Student: The target is the Antitoxin SocA-like Panacea domain-containing protein from Mycoplasmatota.

Target sequence: MIMYKKYSYKDISDWFLAKESMTHKKLQKLTYYAEAWSWALLKHGILNDTAFQAWIHGPVSPELWEVYKNYGWNDIPKKDLRNDYLFDEKTLDVLDAVWTTYGQKSGYELECLSHSEDPWKKARNGLLEFQPSNNVINSEDMKIYYISIYNGD

Starting minibinder sequence: SKEELEIYKKLREILFEAIKEGNFEKYKEEMKKIKEEVEKTNIDEEVKKLVKYAVEANTPRMFYPILDEALDLLTRIIKELE

Computed backbone of the complex, before any changes:
Amino acid sequence: MIMYKKYSYKDISDWFLAKESMTHKKLQKLTYYAEAWSWALLKHGILNDTAFQAWIHGPVSPELWEVYKNYGWNDIPKKDLRNDYLFDEKTLDVLDAVWTTYGQKSGYELECLSHSEDPWKKARNGLLEFQPSNNVINSEDMKIYYISIYNGD
Amino acid sequence: SKEELEIYKKLREILFEAIKEGNFEKYKEEMKKIKEEVEKTNIDEEVKKLVKYAVEANTPRMFYPILDEALDLLTRIIKELE
């Protein structure tokens, strides 16, 4: 059995914060897309210590939320040092692709995007728009959906 | 309006203090009072729904994520009114 390299949510989110200061909401979405696109492109996840839940405003890691909840609506400061050295080449390729694709979008734009995508919608499982949920977003749904986007269907 | 903006700002600050402090029993009781007060106003119905859901939450694990969702919505509303 091949053991795939996986990383902490902290290391992955720090990679994004080394790019620029951003809101907690944006950080959550970028970290979600890193995991989701890993399923599509690498055929496995890259996170070893969290799962994303289908909150009202999109995918959220509760562990990452606990770290940054005290920032409220304020930006989390940019990290001074890059941590690229922690990741293998395939993981860095996914992180770079995620940043290129989504990094210019606001947290709200990313929230709206995630609402239109099957993984979040399926995890909502028929809940009303403003009904709260801790339902876990299924990794197989991520793989299927983001492969379909990658292939241009 | 300017009056609604001040309501939204005050509510946002209270919810943020609740998240920072983490005292579930205290802020669960505070949210009951807030629910009564916001029902008397013409503020955003989605804000009212999130306040109602917070009052109904029986655990900190459900309560605080609801407050965080409300904080996010209030921030968008405040930006629109400013």

Tutor: All the structures and binding outcomes here are computed predictions, with no measured affinities behind them.

Student: What does E69N do to the starting binder?

Tutor: It underperforms in silico, so the start remains the baseline. E69, on binder helix 4, rests against the target's W55, I56 and H57, and hydrogen-bonds to the backbone of I56 and H57 and to the H57 side chain. Asparagine still touches I56 and H57 but loses W55 and those bonds, probably because it is shorter and uncharged.

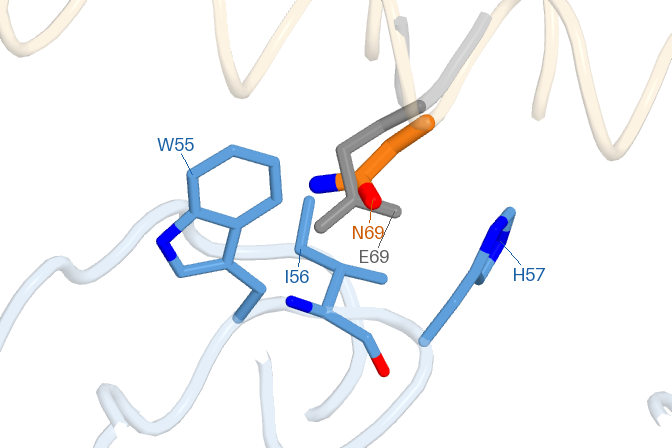
E69N beside target W55, I56 and H57, with the old side chain in gray, the new one in orange and target residues in blue. Only one of the repeated predictions is pictured each time, with dashes for its possible hydrogen bonds; only those that persist from model to model count as bonds in the text.

Student: How about F16K, on helix 1?

Tutor: That design is predicted to bind far worse. The binder's F16 lies across the target's N70, Y71, G72 and W73, and with lysine there is no reliable placement of the binder. The likely reason is that this partly aromatic surface suits a flat, nonpolar ring, which a flexible, charged chain cannot imitate.

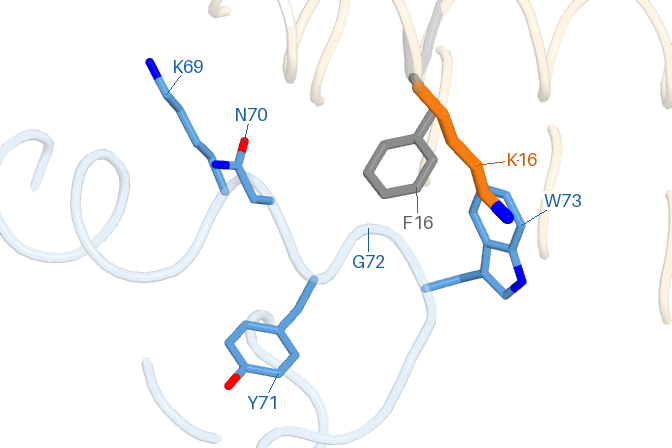
F16K laid onto the earlier design's pose, beside target residues K69 through W73.

Student: What happens with I66T?

Tutor: It outperforms the start in silico and becomes the baseline. On helix 4, the smaller, more polar threonine touches the target's P132, just as isoleucine does. Elsewhere, binder I19 gains contact with target W65, and binder D68 with target W55. Those same gains appear with E69N, however, so the contacts alone don't explain the improvement.

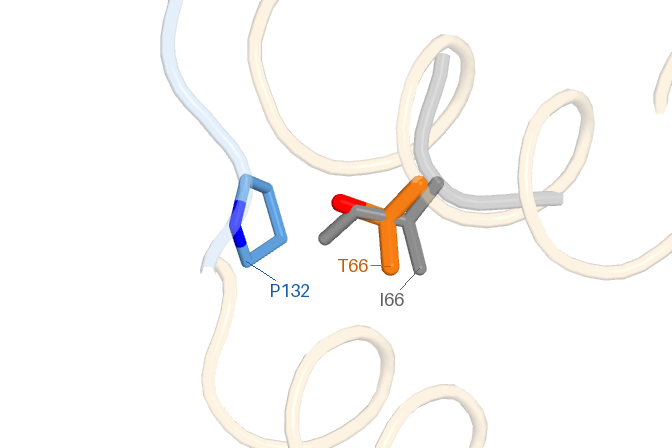
I66T next to the target's P132.

Student: With T66 in place, how does F16Q fare?

Tutor: It underperforms by a wide margin in silico. The ring that covers target N70 through W73 is gone, and the modelled complex becomes uncertain. Glutamine is neutral, so lysine's charge is unlikely to be the whole problem at this position. Both results point to the loss of the broad hydrophobic face.

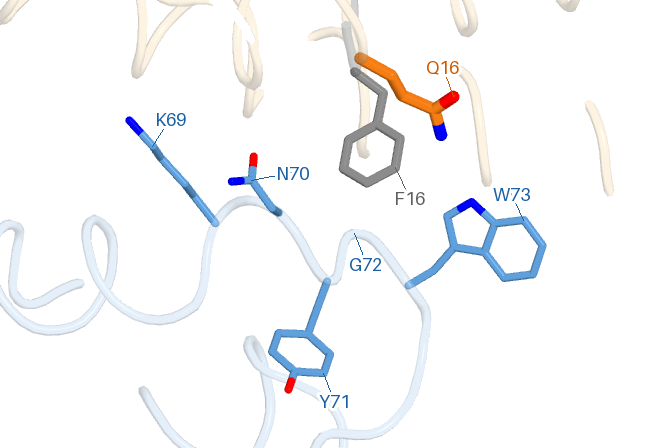
F16Q with the target's K69, N70, Y71, G72 and W73.

Student: And reversing a charge on helix 3, with E46K?

Tutor: Predicted binding is about the same, and the baseline keeps E46. Either side chain leans on the target's F130. Glutamate and lysine both have a hydrocarbon stretch below the charged tip, which may be all this contact needs.

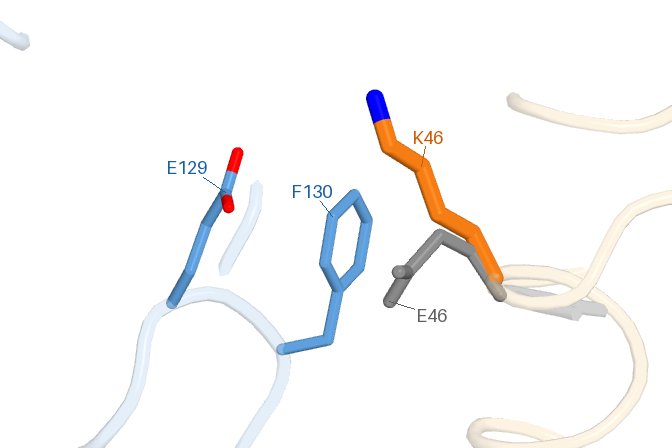
E46K near target residues E129 and F130.

Student: What does E69V give?

Tutor: A design predicted to bind much worse. Valine stays against target I56 and H57, but it misses W55 and its side chain cannot form glutamate's hydrogen bonds. Other contacts go too: binder Y53 leaves target Q131, binder D68 leaves target W55, and binder D72 loses its hydrogen bond to target H57. This suggests that E69 helps seat the surrounding interface.

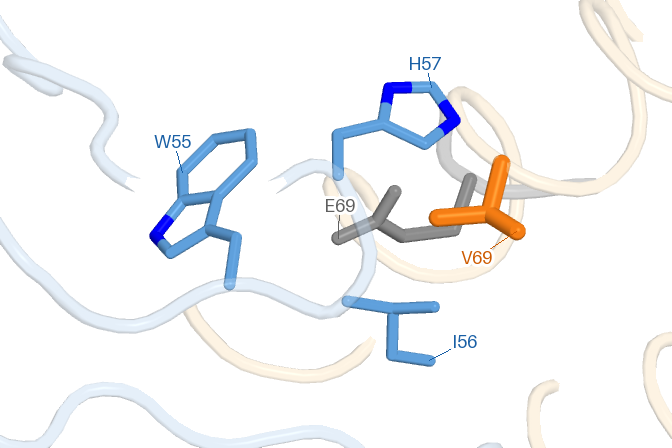
E69V alongside the target's W55, I56 and H57.

Student: How does E13W compare with the baseline?

Tutor: It underperforms heavily in silico. E13, on binder helix 1, only grazes the target's W73, and tryptophan finds no lasting partner on the target. The only gain is some packing between binder D72 and target K25, so the contacts leave this large drop unexplained.

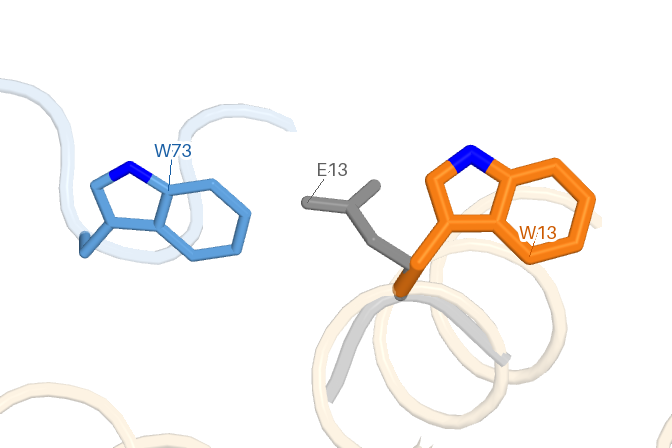
E13W shown with target W73.

Student: What about P65Y, on helix 4?

Tutor: This one is predicted to bind better, making I66T+P65Y the baseline. Proline touches only the target's W55, whereas tyrosine reaches W55, W65 and N134. Binder M62 also picks up target S133, while binder I19 loses target W65. The larger ring plausibly fills space beside the target's tryptophans, where aromatic packing is favorable.

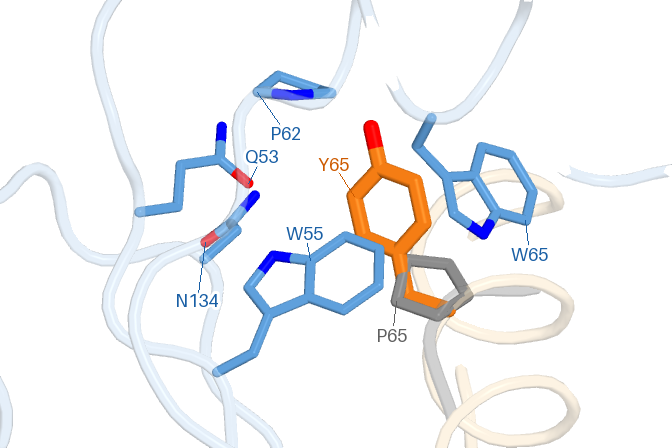
P65Y among target residues Q53, W55, P62, W65 and N134.

Student: What is the result for D72R?

Tutor: It is predicted to bind far worse. On helix 4, D72 forms a salt bridge with the target's K25 and both touches and hydrogen-bonds to its H57, although it also sits near the negative target residue E111. Arginine yields no trustworthy bound arrangement. It might seem a good partner for E111, but its bulk, or its positive charge beside K25, probably outweighs that.

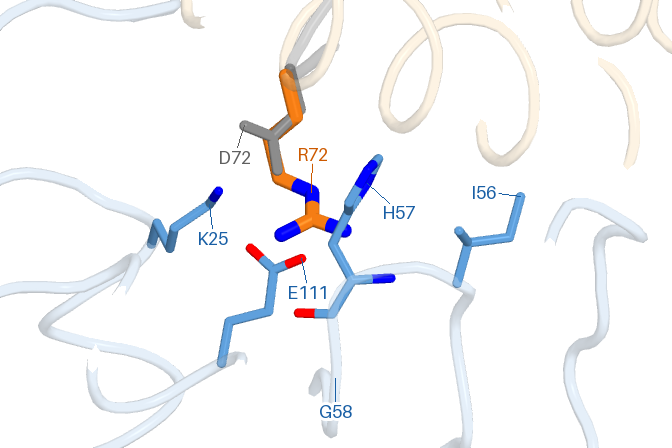
D72R superimposed on the earlier design's pose, with target K25, I56, H57, G58 and E111.

Student: How does E69L do?

Tutor: It falls far below the baseline in silico. Glutamate here touches target W55, I56 and H57 and hydrogen-bonds to the I56 backbone and to H57. With leucine, the binder has no dependable position on the target. Leucine offers comparable bulk without polar atoms, which suggests that filling the space is not enough.

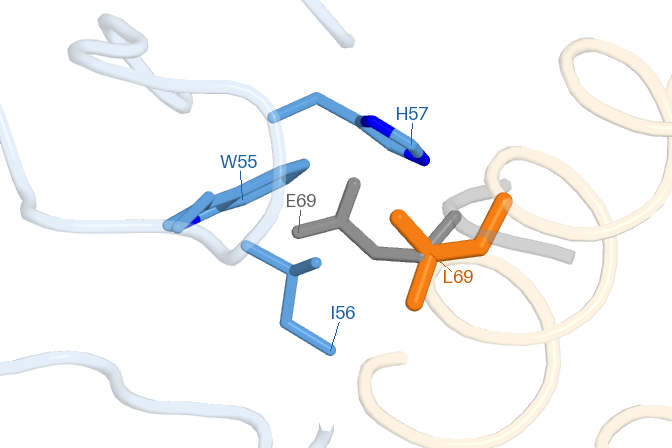
E69L with W55, I56 and H57 of the target.

Student: And an aromatic residue there, E69W?

Tutor: Predicted binding is again much worse, and how the chains meet is left unclear. Tryptophan cannot accept hydrogen bonds as glutamate does from target I56 and H57, and its rigid rings may also crowd that loop.

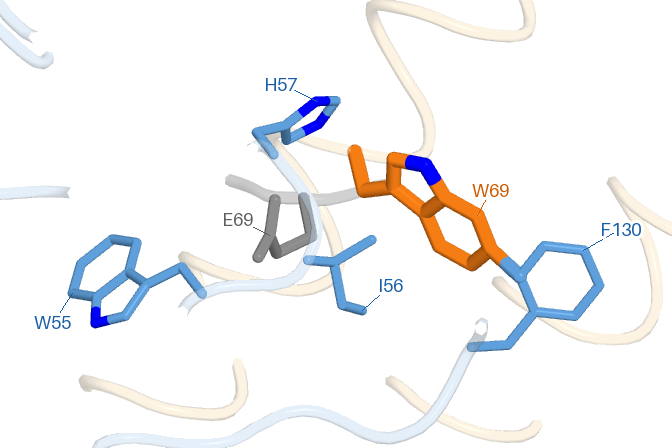
E69W beside target W55, I56, H57 and F130.

Student: What about E69D, which keeps the charge?

Tutor: It too underperforms badly in silico. Aspartate retains the packing against target I56 and H57 and the bond to the I56 backbone, but loses target W55 and now bonds to H57 through its own backbone. Binder D72 also loses its bond to H57, though binder Y64 gains contact with target W65. Aspartate is one methylene shorter, so reach appears to matter even when the charge is preserved.

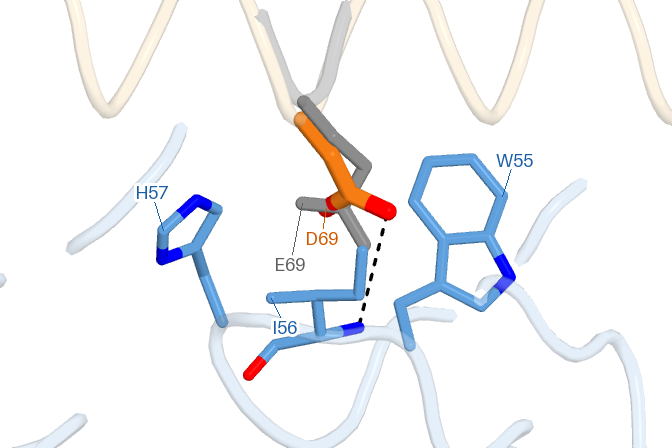
E69D next to the target's W55, I56 and H57.

Student: What does E46K do now that the binder has Y65?

Tutor: It comes out roughly level with the baseline in silico and is not kept. Lysine takes over glutamate's contact with target F130, and the other contacts are unchanged.

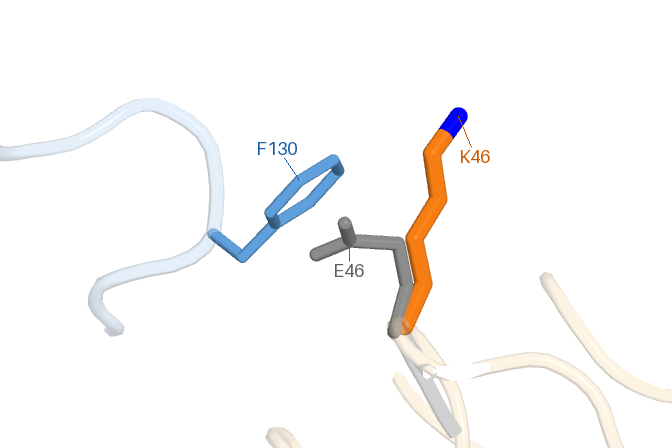
E46K beside target F130.

Student: How does R76H turn out?

Tutor: It is predicted to bind worse. R76, on binder helix 4, lies against the target's Y108 and forms a salt bridge with its E111, while sitting near the like charge of target K25. Histidine keeps the Y108 contact and avoids that repulsion, but it is shorter and mostly neutral, and the salt bridge disappears. That loss seems to be the greater effect.

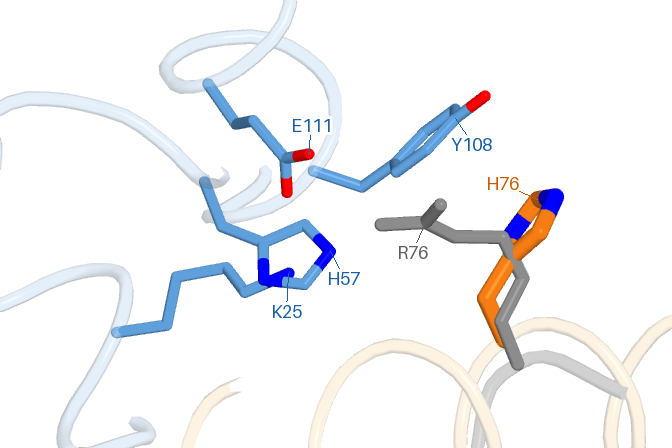
R76H with target residues K25, H57, Y108 and E111.

Student: And D72Q?

Tutor: It outperforms the baseline in silico and is carried forward with I66T+P65Y. Glutamine replaces the salt bridge to target K25 with a hydrogen bond, and still touches target H57 without bonding to it. Binder E69 stops packing against H57, and binder R76 loses its salt bridge to target E111, so that bridge is apparently dispensable here.

The benefit may come from removing a negative charge near E111. With both K25 and E111 close by, a neutral amide can hydrogen-bond without repelling either, which would also fit the poor result for arginine.

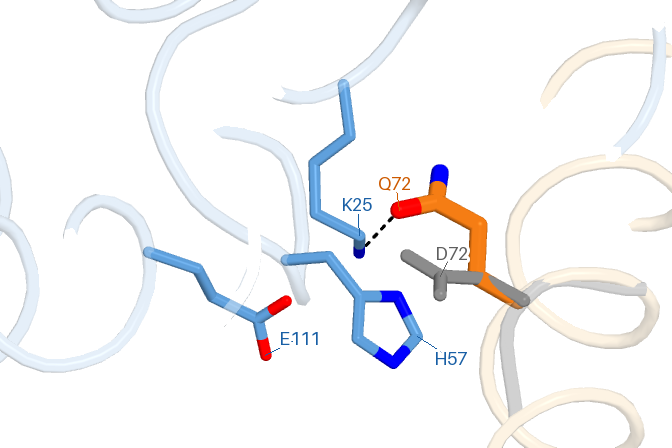
D72Q among the target's K25, H57 and E111.

Student: What follows from D68I?

Tutor: A large drop in predicted binding. D68, on binder helix 4, nestles against target W55 and W65 and hydrogen-bonds to W65. The isoleucine design has no convincing docked structure. Tryptophan is largely hydrophobic, but its ring NH donates a hydrogen bond, so this spot probably favors a small acceptor over a branched hydrocarbon.

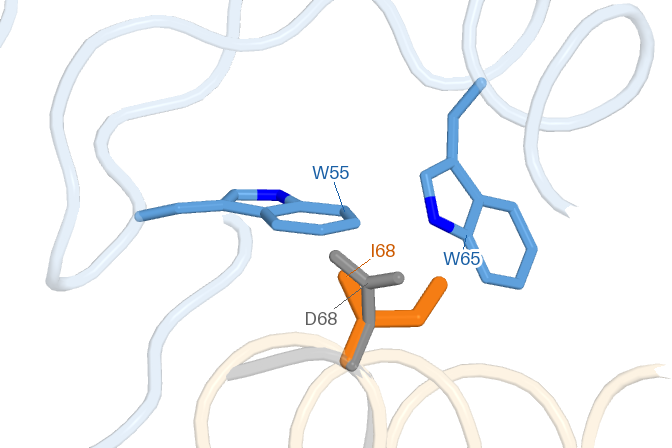
D68I placed on the earlier design's pose, beside target W55 and W65.

Student: How does E46K behave with the binder's Q72 present?

Tutor: Once more it makes little difference in silico, and E46 stays. Both residues contact target F130. Similar results on three baselines suggest that the sign of this charge matters little.

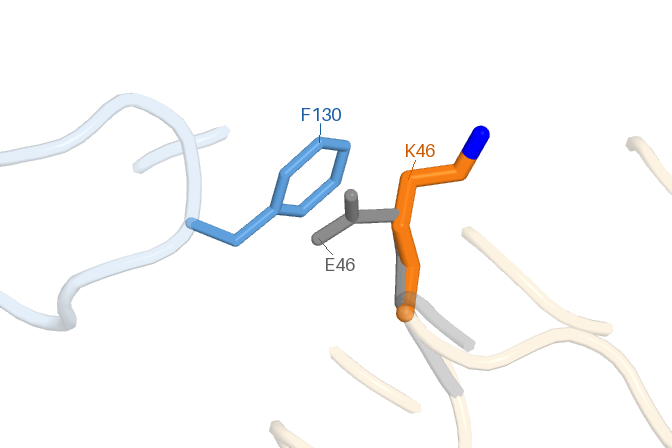
E46K and the target's F130.

Student: What about K20Q, on helix 1?

Tutor: That design is predicted to bind far worse. K20 rests on the target's N70, which glutamine hardly reaches. The binder also shifts its position, with its D68 losing target W55 and its L73 losing target F130. Lysine's long side chain may help set the binder's orientation, although this edit cannot separate length from charge.

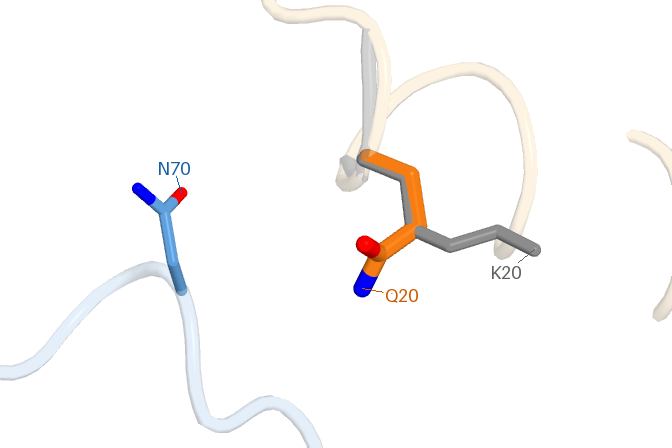
K20Q near target N70, with the old binder laid onto the new pose.

Student: What does Y64W change?

Tutor: Predicted binding is essentially unchanged, so the baseline keeps Y64. At this helix 4 position, tyrosine and tryptophan each just brush the target's W65. The larger ring apparently finds nothing more to hold.

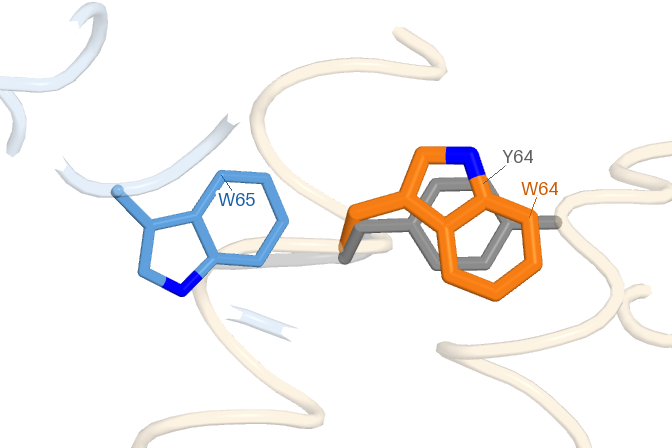
Y64W alongside target W65.

Student: Which design comes out best overall?

Tutor: The one carrying P65Y+I66T+D72Q. It is predicted to bind far better than the start, and its interface is modelled with confidence.

Its sequence: SKEELEIYKKLREILFEAIKEGNFEKYKEEMKKIKEEVEKTNIDEEVKKLVKYAVEANTPRMFYYTLDEALQLLTRIIKELE

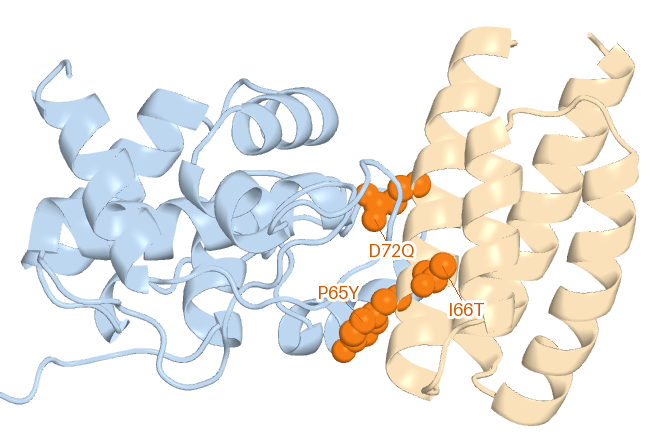
The whole final complex, with the target in pale blue, the binder in pale orange and the side chains changed by P65Y+I66T+D72Q as orange spheres.

Student: So what does this target want from a binder?

Tutor: The predictions favor well-placed polar groups on helix 4, supported by aromatic packing. Binder position 69 favors glutamate, which can reach target W55 and hydrogen-bond to the I56 and H57 loop. Position 68 favors aspartate as an acceptor for target W65, with tyrosine at 65 spanning target W55, W65 and N134. Neutral glutamine does best at 72, near target K25 and E111. Threonine is preferred to isoleucine at 66, and arginine to histidine at 76, against target Y108.

On helix 1, they favor phenylalanine at 16, covering target N70 through W73, and lysine at 20, against target N70. Binder positions 46 and 64 tolerate the edits tried, without a clear gain.

The binder edits to avoid, on these predictions, are shortening E69 or making it hydrophobic, trading F16 for a polar chain, and placing isoleucine at 68, arginine at 72, glutamine at 20 or tryptophan at 13.